# Nanobody substitutions against a Bacillales DUF4183 domain-containing protein

Target, a DUF4183 domain-containing protein from Bacillales: MALKIMKLAVFATTNVTANPVVSTFFYENAAQVVGAGTITIPVESFWTDTGANASTLPALTTNNSFFNVFINGIQQMGNLLAYTPGDTGTGQLVVTVPEGSTVEAGVPIVLSVTNYTPAAATDILT

Starting nanobody (VHH), numbered sequentially like the target: EVQLVESGGGVVQPGGSLRLSCVASRIIVRFSIMAWYRQTPGNQRDWLATISIFGRPYYADSVKGRFTVSRDNAKNTVYLQMNSLRPEDTALYYCRDSRFDYWGQGTLVTVSS

Modelled complex:
């Protein structure tokens, strides 16, 4: 009696979705800040991209998120930024203004937060 | 070239009022961040007031409640209404486009009896 193992032909199709969620927050700097100093923006001081007052800064999805901050359209280095997620009373962005720099009043500060929830669905055909 | 031309400065008594104008050319004030500064001899320019792209006003604490910034988009002009003037408000007043860093030549305000 010979043992035979039948080799199955296996085909797999995988559909992958990245599922990004982008939350954009807008603030106008209220007064000139001459470095060294900080700009602290509580969540309720931001507008959302629909023009409503913001109430929540989203949590950052572990290993599947990033945020960017732009001042007057110029992206800021991450070492100048401290992002604290949360609702009113907790959520805030702190921007460090280093010695020798100035952030003028009325200048827009834009915070963009991107979270991904990747998903994969695999169909196996035999 | 971009030009910002301030006007409306002059001599006024303490407690009086002046309205400064800043007429812009080759920029559109509606799409910029327009600001007023002042300078006394030997000192740096001090920020006073800003009107944002969205038309929202911002003020330094030293002038809040006394000064009002506004704009007229049809005339491409920014205004600074100065009320309850004090001798310490004596300075050269500048209009600035803070988005692109253009400055006017300044208009002199003197507050004295």
């Amino acid at each position: 009696m010979a043992l035979k193992i039948m080799k199955l032909a296996v085909f797999a199709t995988t559909n992958v979705t990245a599922n990004p969620v982008v939350s954009t927050f807008f603030y106008e700097n209220a007064a000139q800040v001459v470095g060294a100093g900080t700009i602290t923006i509580p969540v309720e001081s931001f507008w959302t991209d629909t023009g409503a007052n913001a109430s929540t800064l989203p949590a950052l999805t572990t290993n599947n998120s990033f945020f960017n901050v732009f001042i007057n359209g110029i992206q800021q280095m991450g070492n100048l930024l401290a992002y604290t997620p949360g609702d009113t009373g907790t959520g805030q962005l702190v921007v460090t203004v280093p010695e020798g720099s100035t952030v003028e009043a009325g200048v827009p500060i834009v915070l963009s937060v991107t979270n991904y929830t990747p998903a994969a669905a695999t169909d196996i055909l035999t | 070239e971009v030009q910002l031309v301030e006007s409306g400065g002059g001599v006024v008594q303490p407690g009086g009022s002046l309205r400064l104008s800043c007429v812009a050319s080759r920029i559109i004030v509606r799409f910029s961040i327009m600001a007023w500064y002042r300078q006394t001899p030997g000192n740096q320019r001090d920020w006073l007031a800003t009107i944002s792209i969205f038309g929202r006003p911002y003020y330094a604490d030293s002038v809040k409640g006394r000064f009002t910034v506004s704009r007229d988009n049809a005339k491409n002009t920014v205004y600074l209404q100065m009320n309850s003037l004090r001798p310490e408000d004596t300075a050269l007043y500048y209009c600035r486009d803070s988005r692109f860093d253009y400055w006017g030549q300044g208009t002199l305000v003197t507050v004295s009896s």

All structures and effects described here came from computational prediction, and binding was never measured.

## I53N

The I53N substitution in CDR2 reduced predicted binding relative to the starting design. The binder's Ile53 had only grazed the target's Glu28, yet with asparagine the complex could not be modelled with confidence. So slight a contact does not explain the loss, and isoleucine may have mattered more for the shape of the loop. The starting design remained the parent.

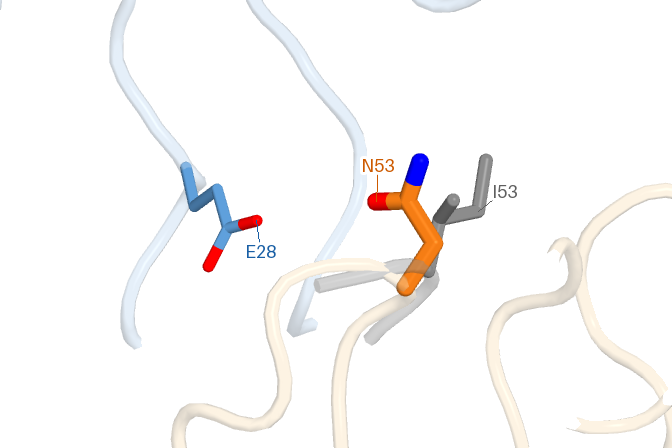
I53N near the target's Glu28, with the old side chain in gray, the new one in orange and target residues in blue. Throughout, dashed lines are the polar contacts of just the one model drawn; a bond that most other predictions lack is treated as absent in the text.

## I28D and F54R

Together, I28D in CDR1 and F54R in CDR2 improved predicted binding. The binder's position 28 made no lasting contact with the target as either isoleucine or aspartate. At position 54, arginine lay against the target's Glu28, as phenylalanine had. A positive side chain plausibly suits that acidic neighbor better than an aromatic ring, but no salt bridge was seen, and neither substitution was tested alone. Both were carried forward in the new parent.

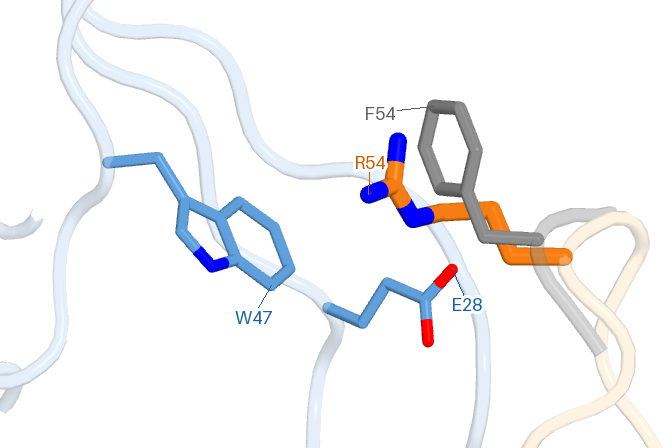
F54R with the target's Glu28 and Trp47.

## Y58N and S98N

Predicted binding was sharply reduced by Y58N in CDR2 combined with S98N in CDR3. In the parent, Tyr58 hydrogen-bonded to the target's Glu28 and rested against its Ala30 and Gly106, while Ser98 only brushed the target's Glu104. The variant had no reliable binding pose. Asparagine can form hydrogen bonds but lacks tyrosine's reach and broad ring, making position 58 the likelier cause, although the pair did not separate the effects. Neither substitution was kept.

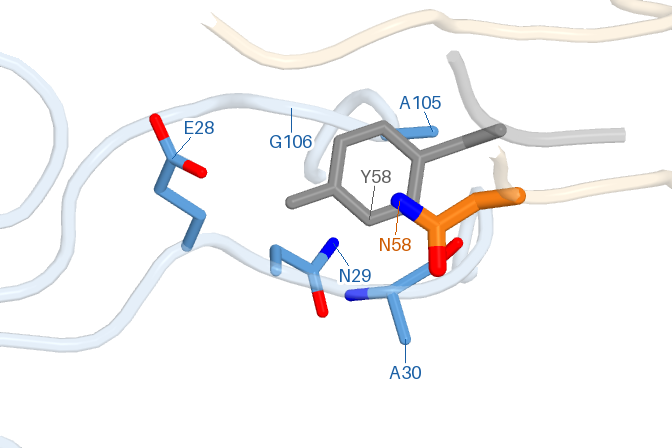
Y58N with the target's Glu28, Asn29, Ala30, Ala105 and Gly106.

## Y58R

On its own, Y58R greatly reduced predicted binding and was discarded. Arginine could in principle have paired with the target's Glu28 in place of the tyrosine hydroxyl, but no dependable complex emerged. This suggests that complementary charge was not enough here. The site appears to favor a rigid ring that covers the target's small Ala30 and Gly106 while holding a hydrogen-bond donor toward the glutamate.

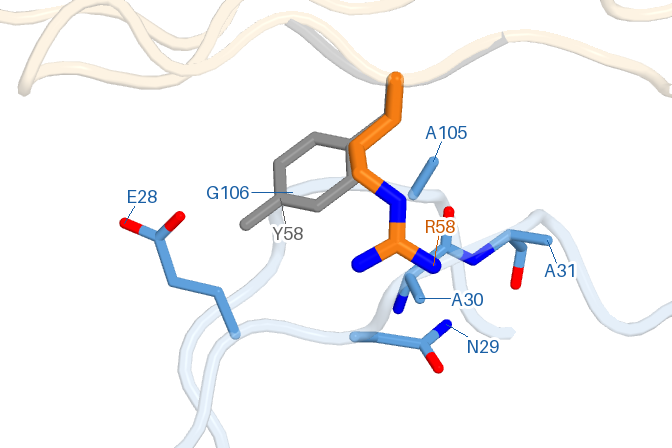
Y58R laid onto the parent's pose, with the target's Glu28, Asn29, Ala30, Ala31, Ala105 and Gly106.

## T50L and Y58K

The design with T50L and Y58K, both in CDR2, showed much reduced predicted binding. The parent's Thr50 sat against the target's Ala105, where the larger leucine may not have fitted. Lysine at 58, like arginine, put a flexible charged chain in place of the ring covering the target's Ala30 and Gly106. The binder's placement became uncertain, and since losing Tyr58 could account for that, little was learned about Leu50. The parent was retained.

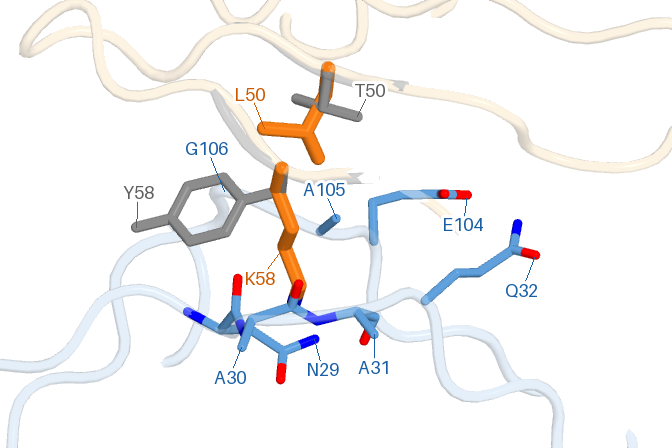
T50L and Y58K laid onto the parent's pose, with the target's Asn29 to Gln32 and Glu104 to Gly106.

## R54A and R96E

Combining R54A in CDR2 with R96E in CDR3 strongly reduced predicted binding. The binder's Arg54 had lain against the target's Glu28, and Arg96 had formed a salt bridge with its Glu104. Alanine removed most of one side chain, and glutamate reversed the charge of the other, probably turning attraction into repulsion. No trustworthy pose remained. The individual costs were not resolved, and both arginines stayed.

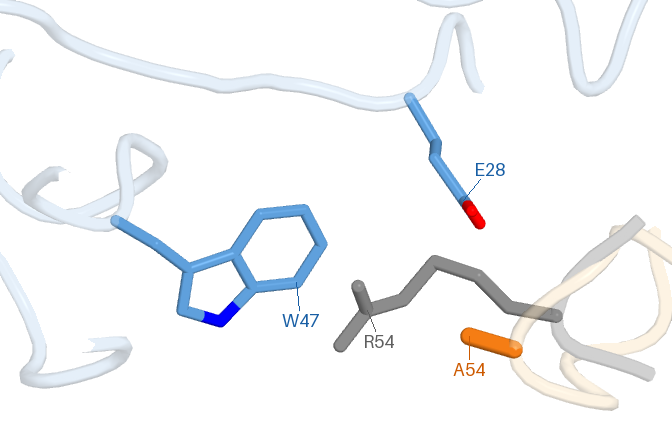
R54A with the target's Glu28 and Trp47.

## S52K

With S52K in CDR2, predicted binding was reduced by a wide margin. The parent's Ser52 donated a hydrogen bond to the target's Glu28 from a very short side chain. Lysine offered the opposite charge to that glutamate, but the binder no longer settled into a credible pose. A likely reason is that the two surfaces lay too close here to admit a long side chain. Serine was kept.

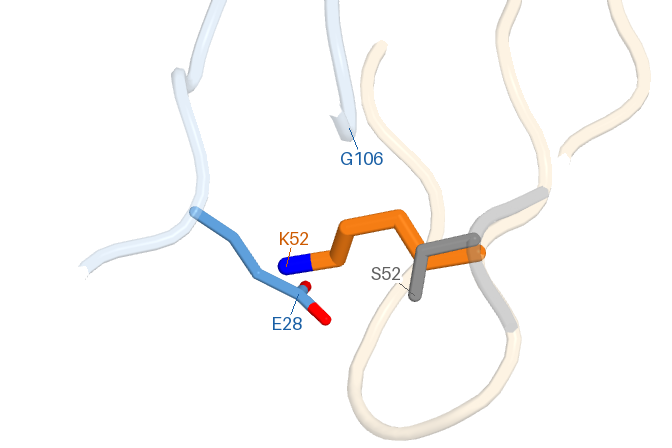
S52K laid onto the parent's pose, with the target's Glu28 and Gly106.

## S52R and R56I

S52R and R56I in CDR2 left predicted binding heavily reduced, and the pair was dropped. Arginine replaced the serine that hydrogen-bonded to the target's Glu28. Isoleucine replaced Arg56, which had formed a salt bridge with that glutamate in the starting design but only skimmed it and the target's Trp47 in this parent. The complex was too uncertain to interpret. Crowding at 52 would fit the lysine result, leaving the effect of R56I unknown.

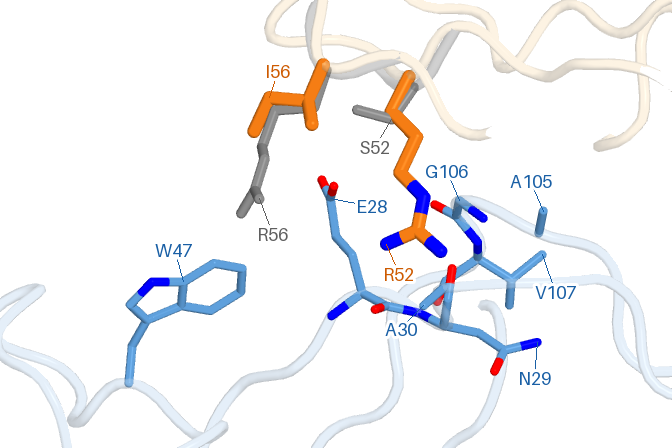
S52R and R56I laid onto the parent's pose, with the target's Glu28 to Ala30, Trp47 and Ala105 to Val107.

## R30E and R99N

Predicted binding improved when R30E in CDR1 was paired with R99N in CDR3. The binder's position 30 had no persistent target contact before or after, and position 99 stayed in faint contact with the target's Asn72. The contacts therefore did not explain the gain. The pair made the binder less positive, a reminder that acidic target residues need not favor extra positive charge everywhere. This design became the parent, carrying both substitutions along with I28D and F54R.

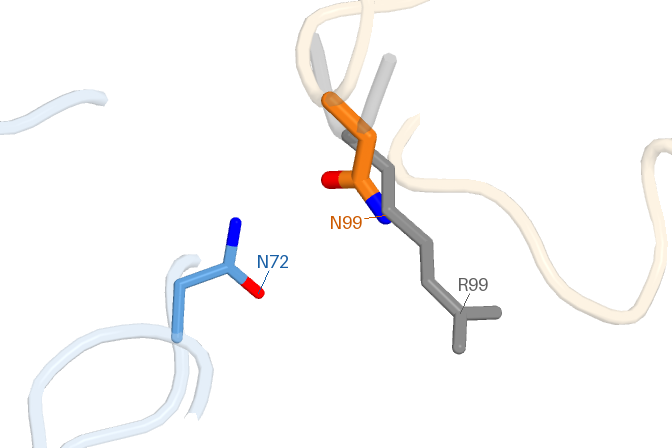
R99N with the target's Asn72.

## N99G

N99G in CDR3 left predicted binding essentially unchanged. Removing the side chain ended the faint contact with the target's Asn72, while elsewhere the binder's Arg54 came to rest against the target's Trp47. The asparagine side chain thus seemed to contribute little in this parent, unless the new contact offset its loss. With no clear advantage to glycine, Asn99 was retained.

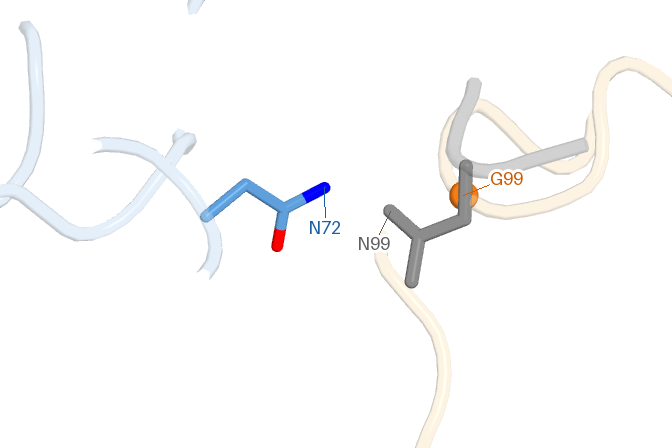
N99G with the target's Asn72.

## S52R

As a single substitution, S52R severely reduced predicted binding. In this parent, Ser52 both hydrogen-bonded to the target's Glu28 and fitted against its Gly106. Glycine has no side chain, so the serine sat close to the target's backbone, probably with no room for arginine. The variant could not be placed reliably, showing that S52R was disruptive even without R56I. It was not carried forward.

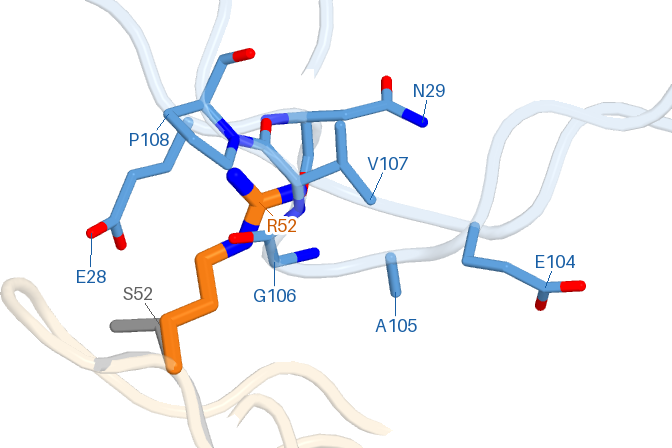
S52R laid onto the parent's pose, with the target's Glu28, Asn29 and Glu104 to Pro108.

## I33A and S52G

A large reduction in predicted binding followed I33A in CDR1 together with S52G in CDR2. The binder's Ile33 had covered the target's Gly106 and Val107, and Ser52 had met the same glycine while bonding to the target's Glu28. The substitutions removed nonpolar bulk and a hydroxyl from one small patch, and no convincing pose was found. A gap in the interface is a plausible cause, though neither change could be singled out. The parent stood.

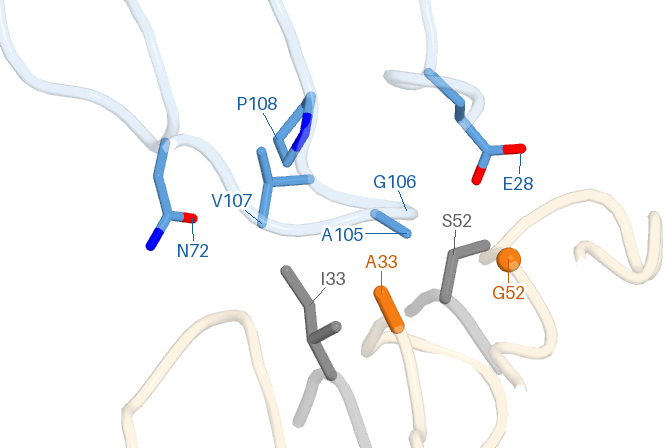
I33A and S52G with the target's Glu28, Asn72 and Ala105 to Pro108.

## N99Y

Predicted binding was reduced with N99Y in CDR3. Tyrosine lay firmly against the target's Asn72, which asparagine had only brushed, and in CDR2 Arg54 took over contact with the target's Trp47 from Arg56. These contacts did not explain the decline, although a bulky ring may be poorly suited to this polar spot. Fuller contact was no guarantee of a better prediction, and Asn99 stayed.

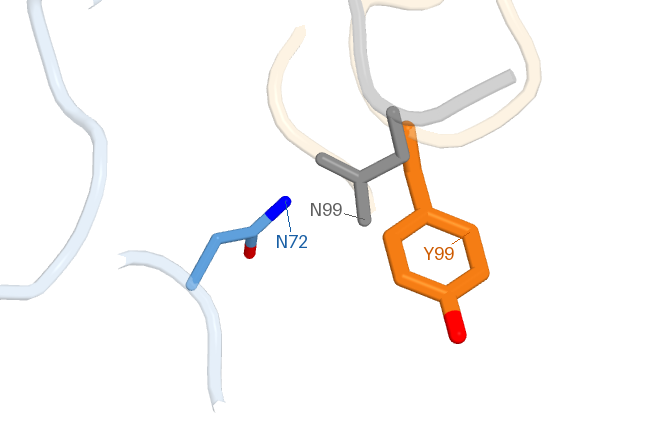
N99Y with the target's Asn72.

## S98I

The CDR3 substitution S98I greatly improved predicted binding. Serine had scarcely reached the target's Glu104, whereas isoleucine fitted snugly against it. Glutamate has a nonpolar stem beneath its charged tip, and isoleucine may have covered that surface while the binder's Tyr37 and Arg96 engaged the carboxylate.

Arg54 again replaced Arg56 against the target's Trp47. That exchange had also accompanied the reduction with N99Y, so the fit at position 98 is the likelier source of the gain. S98I joined the four earlier substitutions in the new parent.

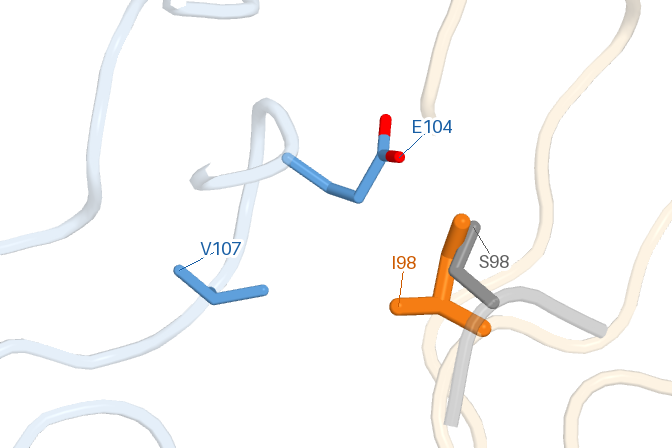
S98I with the target's Glu104 and Val107.

## I33T

I33T in CDR1 reduced predicted binding. Isoleucine had contacted both Gly106 and Val107 of the target, but the smaller, more polar threonine kept only the glycine. Elsewhere, the binder's Thr50 gained a hydrogen bond to the backbone of the target's Ala105. That bond apparently did not make up for the lost hydrophobic contact with the valine, and Ile33 was retained.

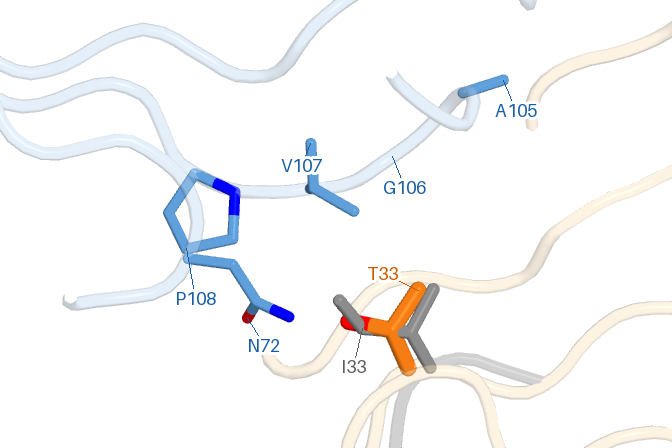
I33T with the target's Asn72 and Ala105 to Pro108.

## I98K

Introducing I98K in CDR3 reduced predicted binding steeply. The parent's Ile98 lay against the target's Glu104, and although lysine might have formed a salt bridge there, the model gave no dependable pose. The glutamate was already paired with the binder's Arg96, so another positive charge may have been unwelcome. Lysine also lacks the compact, branched shape that seemed to suit the site. The substitution was rejected.

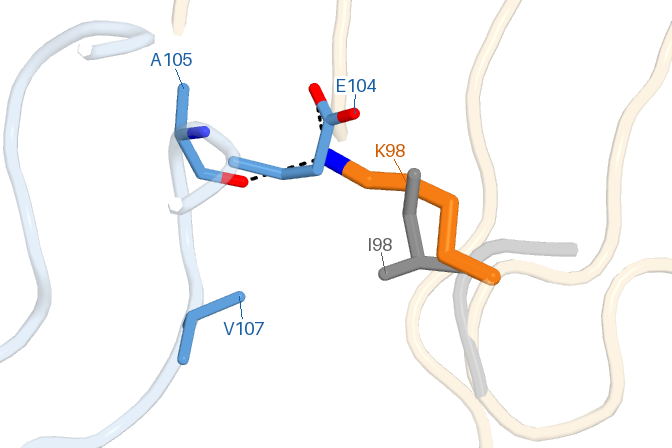
I98K with the target's Glu104, Ala105 and Val107.

## S52R and R56K

For the CDR2 pair S52R and R56K, predicted binding was again much reduced. Lysine conserved the charge of Arg56, which lay only loosely near the target's Glu28 and Trp47. Arginine at 52 removed the serine's hydrogen bond to that glutamate and its close fit to the target's Gly106, and the pose was left unresolved. S52R had been enough to cause such a loss in the previous parent, so R56K could not be judged. Neither was kept.

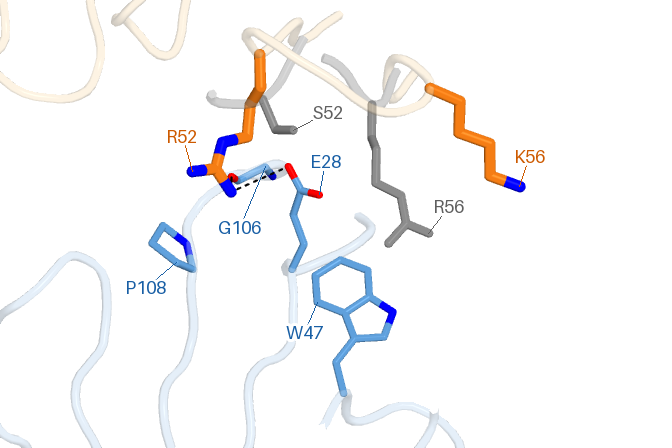
S52R and R56K with the target's Glu28, Trp47, Gly106 and Pro108.

## S52P and Y58T

S52P with Y58T, both in CDR2, produced a major reduction in predicted binding. In the parent, Ser52 and Tyr58 each hydrogen-bonded to the target's Glu28 and touched its Gly106, and the tyrosine also covered its Ala30. Proline has no hydrogen-bond donor and restricts the backbone, while threonine is probably too short to stand in for tyrosine. Either could have cost the design its well-defined pose, and both were discarded.

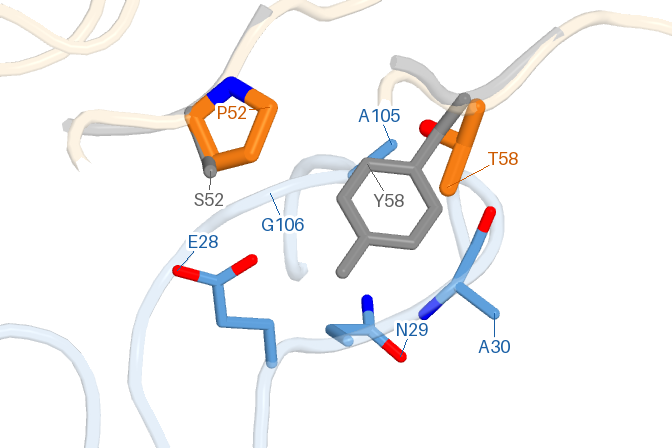
S52P and Y58T laid onto the parent's pose, with the target's Glu28 to Ala30, Ala105 and Gly106.

## S52M

Predicted binding was greatly reduced by S52M in CDR2, and the parent was kept. Methionine is uncharged and flexible, but it is much longer than serine and cannot replace its hydrogen bond to the target's Glu28. As with lysine and arginine, no reliable complex was obtained. Positive charge alone therefore seems not to explain the losses at this position, whereas a need for a small donor beside the target's Gly106 fits every variant tried.

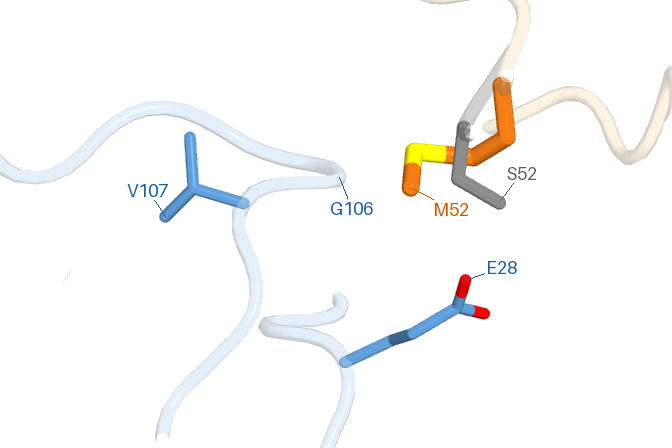
S52M with the target's Glu28, Gly106 and Val107.

## Final design and target preferences

The best design overall carried I28D, R30E, F54R, S98I and R99N. Its predicted binding was greatly improved over the start, and its interface was modelled with confidence.

Final sequence: EVQLVESGGGVVQPGGSLRLSCVASRIDVEFSIMAWYRQTPGNQRDWLATISIRGRPYYADSVKGRFTVSRDNAKNTVYLQMNSLRPEDTALYYCRDINFDYWGQGTLVTVSS

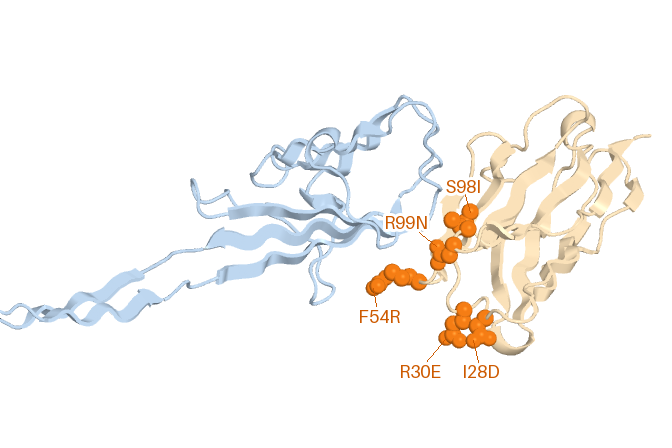
The final complex, with the target in pale blue, the binder in pale orange and side chains that differ from the start as orange spheres.

The predictions favor a binder that engages the target's Glu28 and Glu104 and fits closely over its Ala105 to Val107. At Glu28, in a target strand, they favor hydrogen bonds from a small Ser52 and an aromatic Tyr58, whose ring also covers the target's Ala30 and Gly106. The binder's Arg54 lies alongside, against the same glutamate and the target's Trp47, though its own benefit was never isolated.

At the target's loop residue Glu104, the favored arrangement is a hydrogen bond from framework Tyr37, a salt bridge from Arg96 and a branched hydrophobic side chain at 98. Position 33 similarly favors isoleucine, which reaches the target's Val107. The binder's Thr50 and framework Trp47 meet the target's Ala105, with the tryptophan extending to Ala31 and Gln32, although neither these nor Tyr37 were varied alone. Asn99 hydrogen-bonds to the target's Asn72 in the final model, but glycine did about as well in an earlier parent.

The predictions argue against long side chains at 52, loss of the ring at 58, a smaller polar residue at 33, asparagine at 53, tyrosine at 99 and, less certainly, charge reversal at 96. They also disfavor adding lysine or arginine simply because a glutamate is near: at 52, 58 and 98, shape appeared to matter more than complementary charge.